A histidine on one of the target's helices lies against a pair of aromatic binder side chains, at the edge of a broad, largely hydrophobic site. The target is a group 1 truncated hemoglobin from Pseudomonadota, and the binder is a 70-residue miniprotein with two helices joined by a long loop. All structures and binding outcomes here are computed, and none has been measured.

Target sequence: MTTLFEKIGGQASVNAAIDPFYRRVLGDPYVSRFFEGVDMVKQAEKQRTFLTMAFGGPHNYSGLDMRKGHKHLVHEMGLNGTHFDHILAHLRSTLAGLGVGEALIAEVVAVAESTRADVLDL

Starting binder, the first lead: NKKKKKAYAFVAFLQYLMLQILVKLFFGGGSDDFDFDSIDFDPDDPETKKLMEAHNKAQEKLFEILKELQ

Structure prediction before any mutation:
């Protein structure tokens, strides 16, 4: 059975997509307002330390702990469907820019869409 | 401070979203019934190692870009 991971080109394709995806997201004016006046280097260091302590870091994937912590942050900060829609659009544009065929783009976007309720705690 | 809390929340949101997408790409098979909480991440499993490596690289890129946008 060929996984979606293999269909999109495996690790090499995933690695190629990450940088342009995050650059599109973080360059979006609707998003960049979250970071105004914040030293994001220091905040990223605190976030990495917190995630390591709370979730076992990048080497330990405990989805239960990440879901629990994430839910409180979503509600406190008012993350909503509009933010999610912007992210999906950026994912779609990123994959298109890499030359991914529209059918595969639709499959990947559907995977991301399937996380909406959990990510937004609906 | 409220601005710092919002920045933390959005970074956490992006990290969690990326994790969910990667897990579903590696293990989900396209099923709407995929249960993220039922996955037993064996650190010695080759597919789990590939997933963890992919997510670690994604986190590194996120922090690099955040630094650049200062």
């Amino acid at each position: 059975m060929t996984t979606l991971f293999e269909k999109i080109g495996g690790q090499a394709s995933v690695n190629a997509a990450i940088d342009p995806f995050y650059r599109r997201v973080l360059g979006d004016p609707y998003v960049s307002r979250f970071f105004e006046g914040v030293d994001m280097v220091k905040q990223a260091e605190k976030q990495r330390t917190f995630l390591t302590m709370a979730f076992g870091g990048p080497h330990n994937y405990s989805g239960l702990d990440m879901r629990k912590g994430h839910k409180h942050l979503v509600h406190e900060m008012g993350l909503n469907g509009t933010h999610f829609d912007h992210i999906l659009a950026h994912l779609r544009s990123t994959l298109a820019g890499l030359g991914v065929g529209e059918a595969l783009i639709a499959e990947v976007v559907a995977v991301a869409e399937s996380t909406r309720a959990d990510v937004l705690d609906l | 401070n409220k601005k710092k809390k919002k920045a933390y929340a959005f970074v956490a949101f992006l990290q969690y979203l990326m994790l969910q997408i990667l897990v579903k790409l590696f293990f989900g098979g396209g099923s709407d019934d995929f249960d993220f909480d039922s996955i037993d991440f064996d650190p010695d499993d080759p597919e789990t190692k590939k997933l963890m490596e992919a997510h670690n690289k994604a986190q590194e890129k996120l922090f690099e870009i955040l630094k650049e946008l200062q």

Each design edits the current lead. Edited residues are the binder's, and the residues they touch are the target's.

The first design changes Q to L at position 15 and F to Y at position 63. Q15 rests on L51, and F63 on A44 and R48. Swapped into the lead, the pair greatly impairs predicted binding. L15 adds Q47 and Y63 hydrogen-bonds to the target backbone, but binder F10 and V11 lose packing, suggesting that the first helix sits less well.

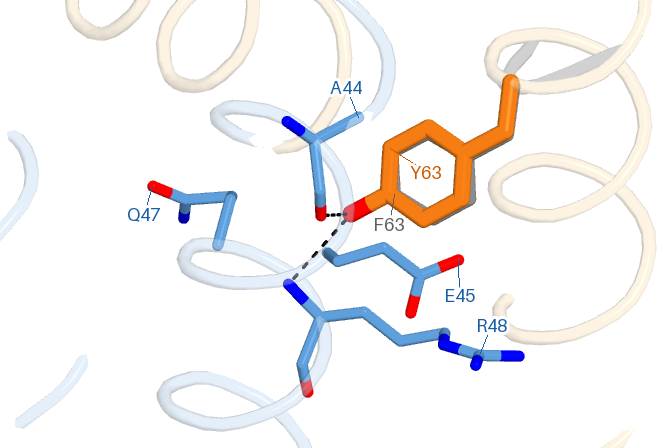
F to Y at position 63 near target A44, Q47 and R48, with the old side chain gray, the new orange and the target blue. Only one of the repeated predictions is pictured each time, with dashes for its possible hydrogen bonds; the text goes by what most predictions agree on, which may be fewer bonds.

Next come K to M at position 6, which lies on F34 and M77, and K to A at position 50, which grazes Q11. This design is predicted to bind more tightly and becomes the current lead. M6 keeps both partners, and an uncharged side chain plausibly suits them better, though the edits are not separated.

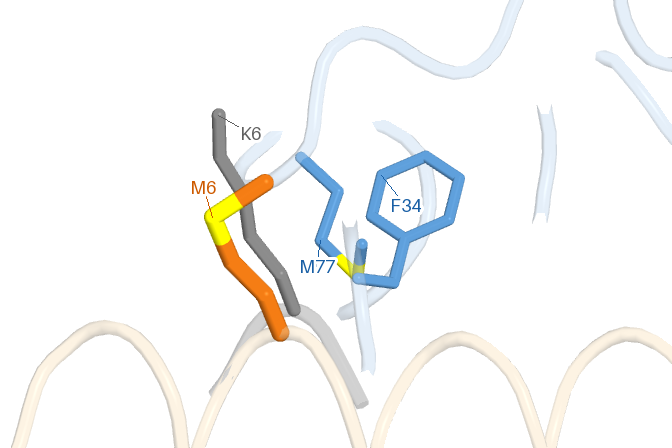
K to M at position 6, with target F34 and M77.

The following design has A to E at position 12, I to E at 39 and Q to L at 59. A12 brushes Q47 and L73, I39 forms a backbone hydrogen bond with G63, and Q59 meets R48 and L51. It is a much weaker binder in the model. E12 hydrogen-bonds to Q47, but E39 leaves the target, L59 loses R48, and binder Y8 loses Q47 and L73, perhaps displaced by E12.

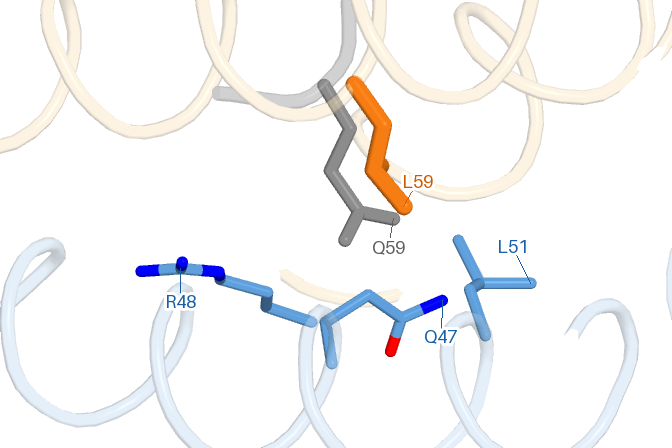
Q to L at position 59, with target Q47, R48 and L51.

The binder is then changed by K to Y at position 3, K to Q at 4 and Y to T at 16. K3 touches V38, K4 skims V38 and Q43, and Y16 spans M66, R67, H70 and V119. A large predicted impairment follows. Y3 and Q4 make little contact, and T16 reaches neither M66 nor V119, making the lost ring the likeliest cause.

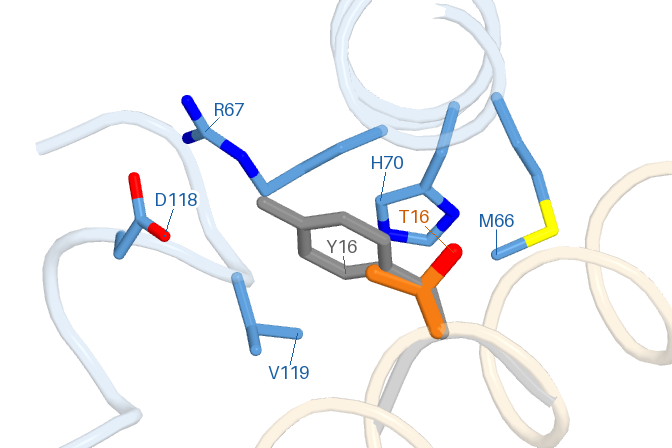
Y to T at position 16, with target M66, R67, H70 and V119.

Another design combines A to L at positions 7 and 50 with A to N at 58. A7 sits against F35, V38 and M40, A50 grazes Q11, and A58 meets I18. These edits impair predicted binding. L50 has no stable partner, N58 sets a polar amide against I18, and L7 extends to Q43, possibly crowding a space suited to alanine.

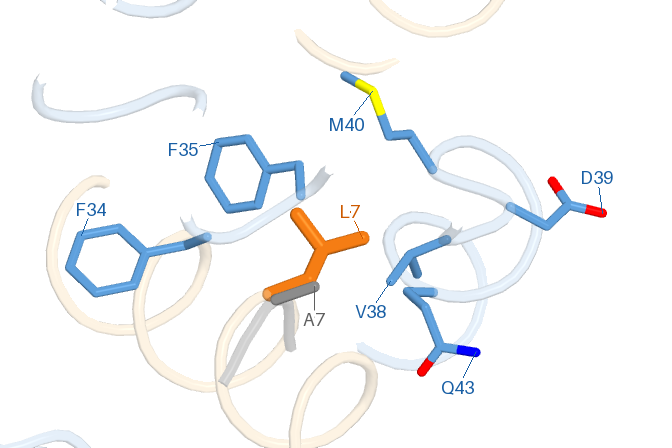
A to L at position 7, with target F35, V38, M40 and Q43.

Next are F to M at positions 10 and 26 and L to I at 66. F10 contacts V25, V31, F34 and F35, F26 contacts F5, and L66 contacts L26 and M40. The design is expected to bind about as well as the current lead, which stays. M10 gives up V25, M26 keeps F5 and I66 adds F35, so these hydrophobic exchanges appear tolerable together.

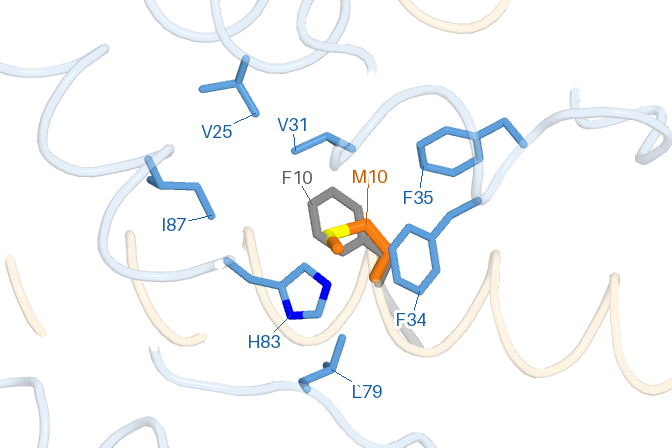
F to M at position 10, with target V25, V31, F34 and F35.

The edits M to F at position 18, L to Y at 62 and E to D at 68 follow. M18 lies among I18, F21 and Y22, L62 touches Y22, and E68 forms a salt bridge with R23. This variant is a far weaker predicted binder. Although Y62 adds L26, the rigid F18 retains only I18, and D68 seems too short for the salt bridge.

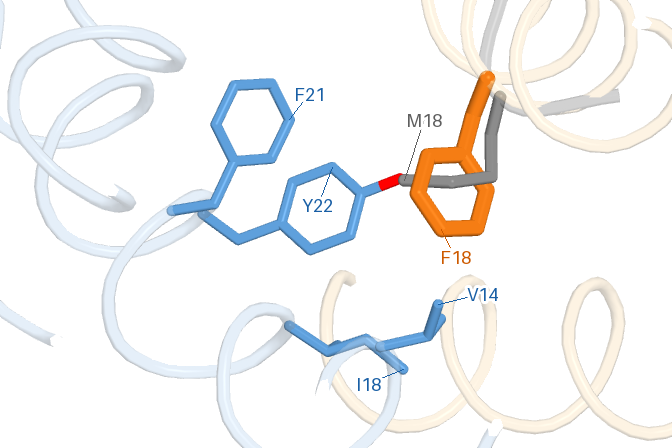
M to F at position 18, with target I18, F21 and Y22.

The binder next takes Q to R at position 20, D to S at 37 and M to L at 52. Q20 rests on T115, D37 holds L64 and pairs with R67, and M52 touches F55. Modelled binding declines. L52 keeps F55, and R20 pairs with D118 but approaches the positive R67, to which S37 offers only a hydrogen bond. The charge balance there probably worsens.

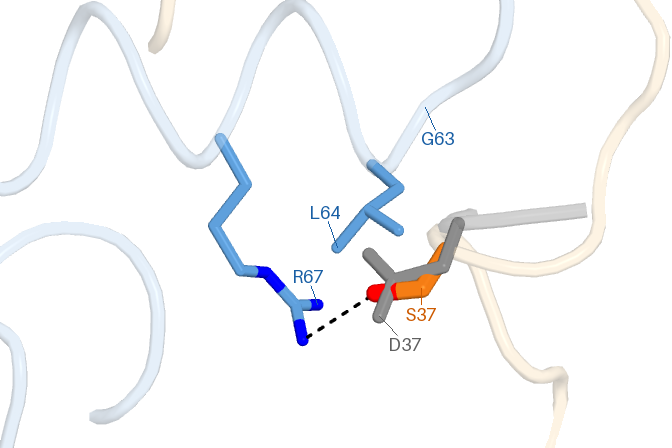
D to S at position 37, with target G63, L64 and R67.

Another design has Q to R at position 15, L to Y at 25 and E to A at 60. Q15 hydrogen-bonds to Y22 and touches L51, L25 meets L4, and E60 pairs with R48. Together the edits severely impair predicted binding. The model cannot place the binder reliably, so added bulk and the removed salt bridge are only possible causes.

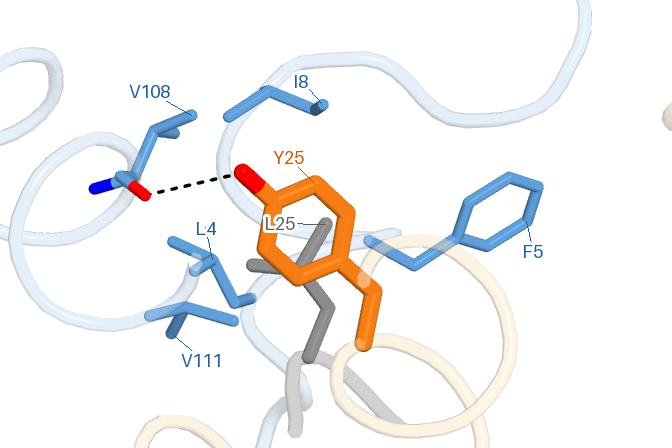
L to Y at position 25, with target L4, F5 and I8.

F to M at positions 10 and 26 returns, now with L to F at 17. F10 lies on V25, V31, F34 and F35, F26 on F5, and L17 on F84 and I87. The design is predicted to bind more tightly and becomes the current lead. The methionines pack as they did earlier, while F17 adds F21. Better filling of this aromatic pocket is a likely reason, although the position 17 edit is never tested alone.

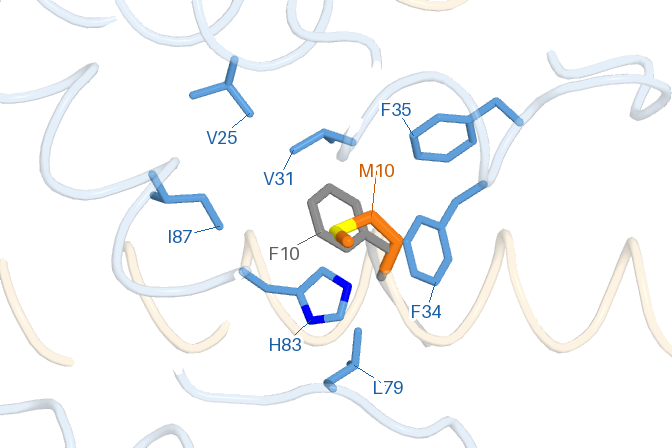
F to M at position 10, with target V31, F34 and F35.

Next come A to I at position 7, M to L at 10 and P to E at 43. A7 touches F35 and V38, M10 touches V31, F34 and F35, and P43 skims G57 and N60. The variant is computed to be a much weaker binder. E43 has no lasting contact, L10 loses F34, and I7 reaches Q43 as leucine did, again suggesting crowding.

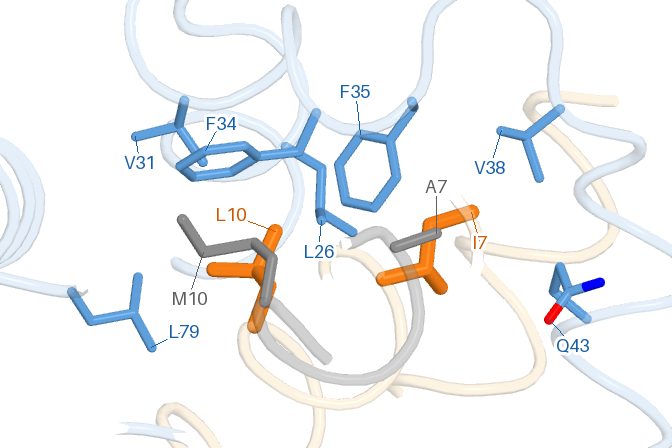
M to L at position 10 and A to I at 7, with target V31, F34, F35, V38 and Q43.

The binder is changed by L to W at position 14, which contacts V25 and I87, and A to I at 54, which grazes Q11. Predicted binding falls sharply. No trustworthy placement emerges; tryptophan may be too large for its pocket, but no contacts are available to confirm this.

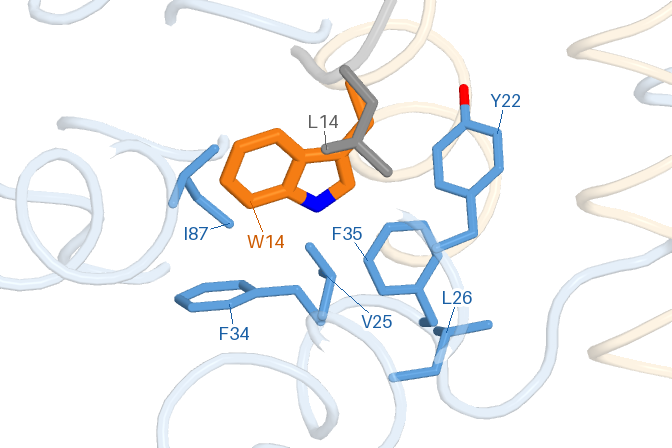
L to W at position 14, with target Y22, V25 and I87.

The following design has V to A at position 11, Q to I at 20 and I to F at 39. V11 touches F35, Q20 touches T115 and V119, and I39 bonds through its backbone to G63. The edits weaken modelled binding. A11 and F39 keep those contacts, while I20 trades V119 for D118, probably a poor neighbor for a nonpolar side chain.

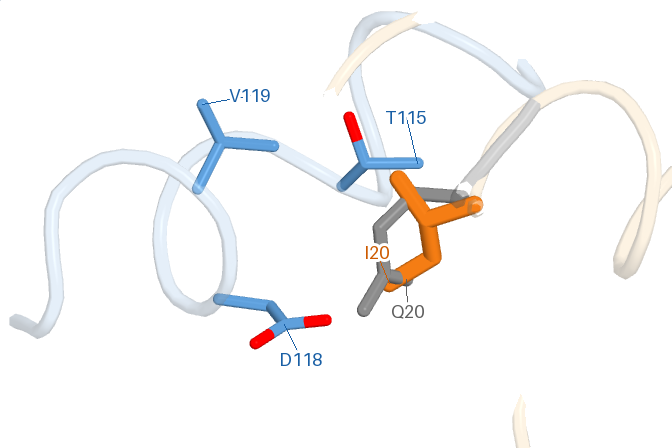
Q to I at position 20, with target T115, D118 and V119.

Next are P to E at position 43, M to I at 52 and Q to N at 59. P43 skims G57 and N60, M52 rests on F55, and Q59 brushes T49. This design is expected to bind more tightly and becomes the current lead. None of the new residues touches the target steadily, and although binder F63 gains R48, the contacts do not explain the improvement.

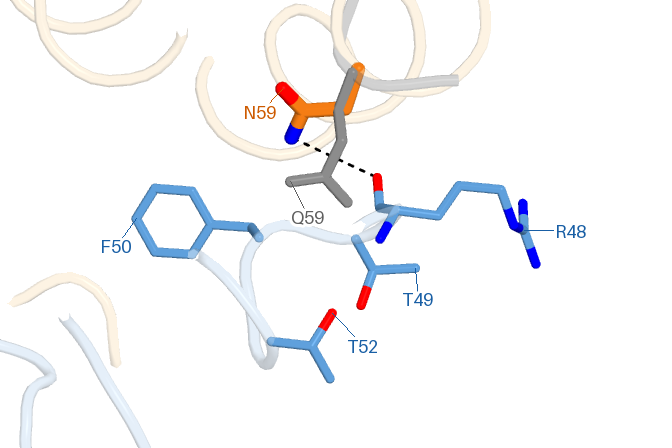
Q to N at position 59, with target R48, T49 and T52.

Another variant carries A to V at position 9, L to I at 14 and Q to I at 70. A9 meets M77, L14 meets V25 and I87, and Q70 meets D39 and M40. It is a far weaker predicted binder. V9 adds L73 and L79, I14 trades I87 for Y22, and I70 trades D39 for F35. Branching close to the backbone may fit the first helix poorly here.

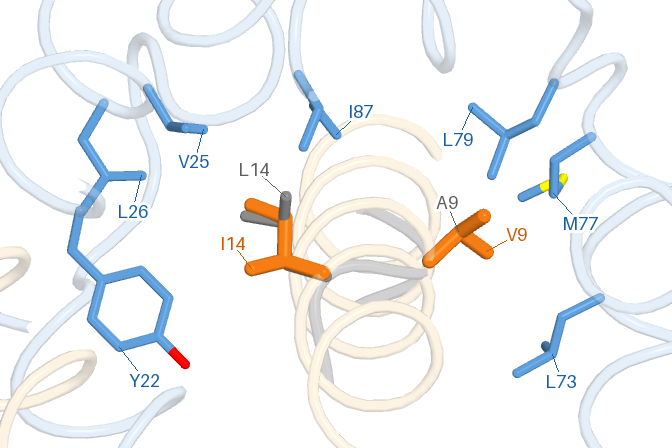
L to I at position 14 and A to V at 9, with target Y22, V25, L73, M77 and I87.

The binder then takes Y to E at position 8, which lies on Q47 and L73, and A to K at 12, which grazes H70 and L73. The modelled result is impairment. E8 loses Q47, and both new side chains bring charge against L73, which presumably prefers nonpolar cover.

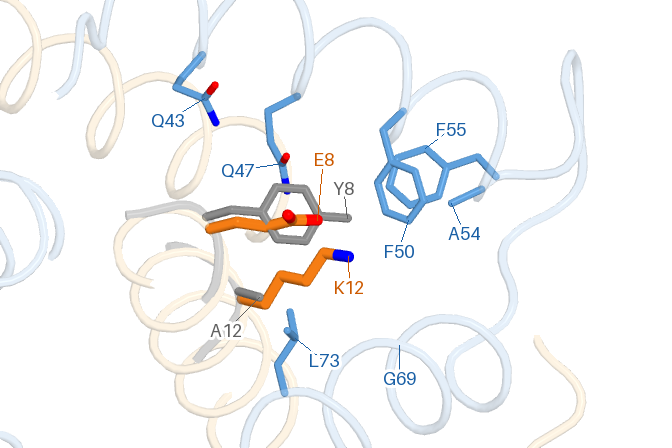
Y to E at position 8 and A to K at 12, with target Q47 and L73.

Next come M to H at position 18, Q to Y at 20 and D to E at 37. M18 contacts I18, F21 and Y22, Q20 contacts T115 and V119, and D37 holds L64 and R67. These edits greatly impair predicted binding. H18 only brushes Y22, Y20 trades V119 for D118, and E37 keeps the salt bridge but loses the backbone bond to L64. Any of these losses could contribute.

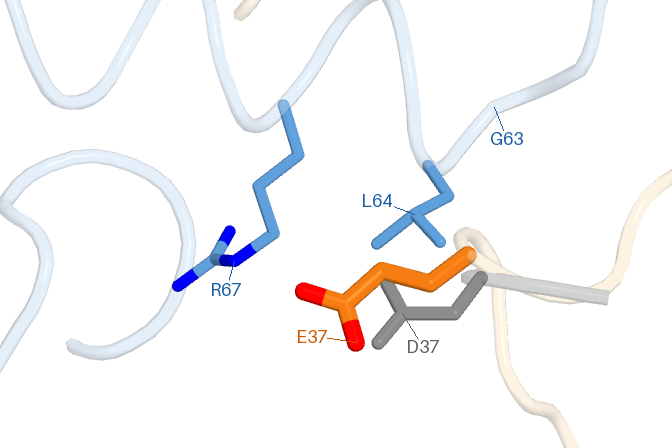
D to E at position 37, with target G63, L64 and R67.

Two reversions follow, M to K at position 6, which lies on F34 and M77, and N to Q at 59, which has no stable partner. The design is predicted to bind more loosely. Q59 skims R48, L51 and T52, while K6 loses F34. This agrees with a nonpolar preference at position 6, though the edit is again not isolated.

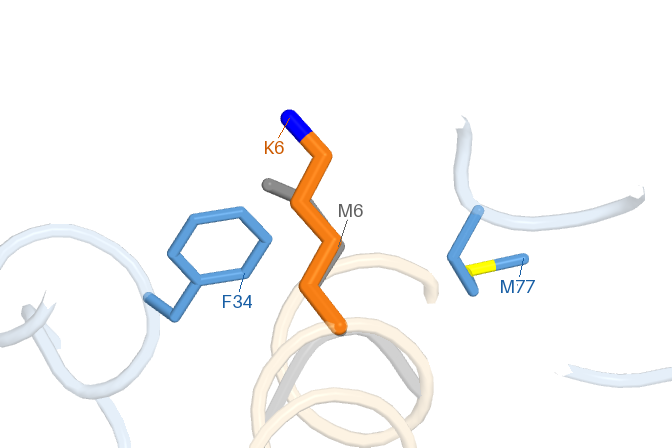
M to K at position 6, with target F34 and M77.

The best design overall retains M6, M10, F17, M26, E43, A50, I52 and N59. It is predicted to bind far better than the start, with a confidently modelled interface.

Final binder: NKKKKMAYAMVAFLQYFMLQILVKLMFGGGSDDFDFDSIDFDEDDPETKALIEAHNKANEKLFEILKELQ

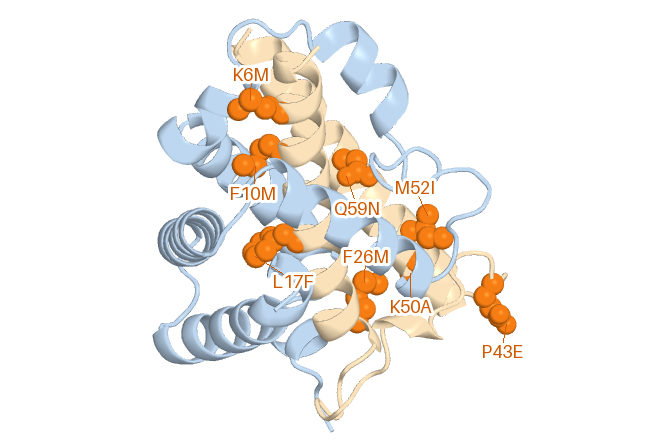
The final complex, with the target pale blue, the binder pale orange and side chains that differ from the start as orange spheres.

The predictions favor a hydrophobic first helix shaped closely to the target, though grouped edits make each preference an inference. Binder positions 6 and 10 suit methionine against target F34, with phenylalanine also workable at 10. Aromatic rings suit position 8 on L73, positions 13 and 16 around H70, and position 17 among F21, F84 and I87. Leucine at 14 and flexible methionine at 18 fill the neighboring surface, while positions 7, 9 and 12 appear best kept small.

Around this core, the models favor glutamine at binder positions 15 and 20, aspartate at 37 for target R67, and glutamate at 68 for target R23, with second-helix residues L62, I65 and L66 covering target L26. They disfavor rings at position 18, tryptophan or isoleucine at 14, charge beside target L73, and shortening binder Y16. Extra contacts often accompany weaker predicted binding, so added bulk is best avoided where it disturbs existing packing.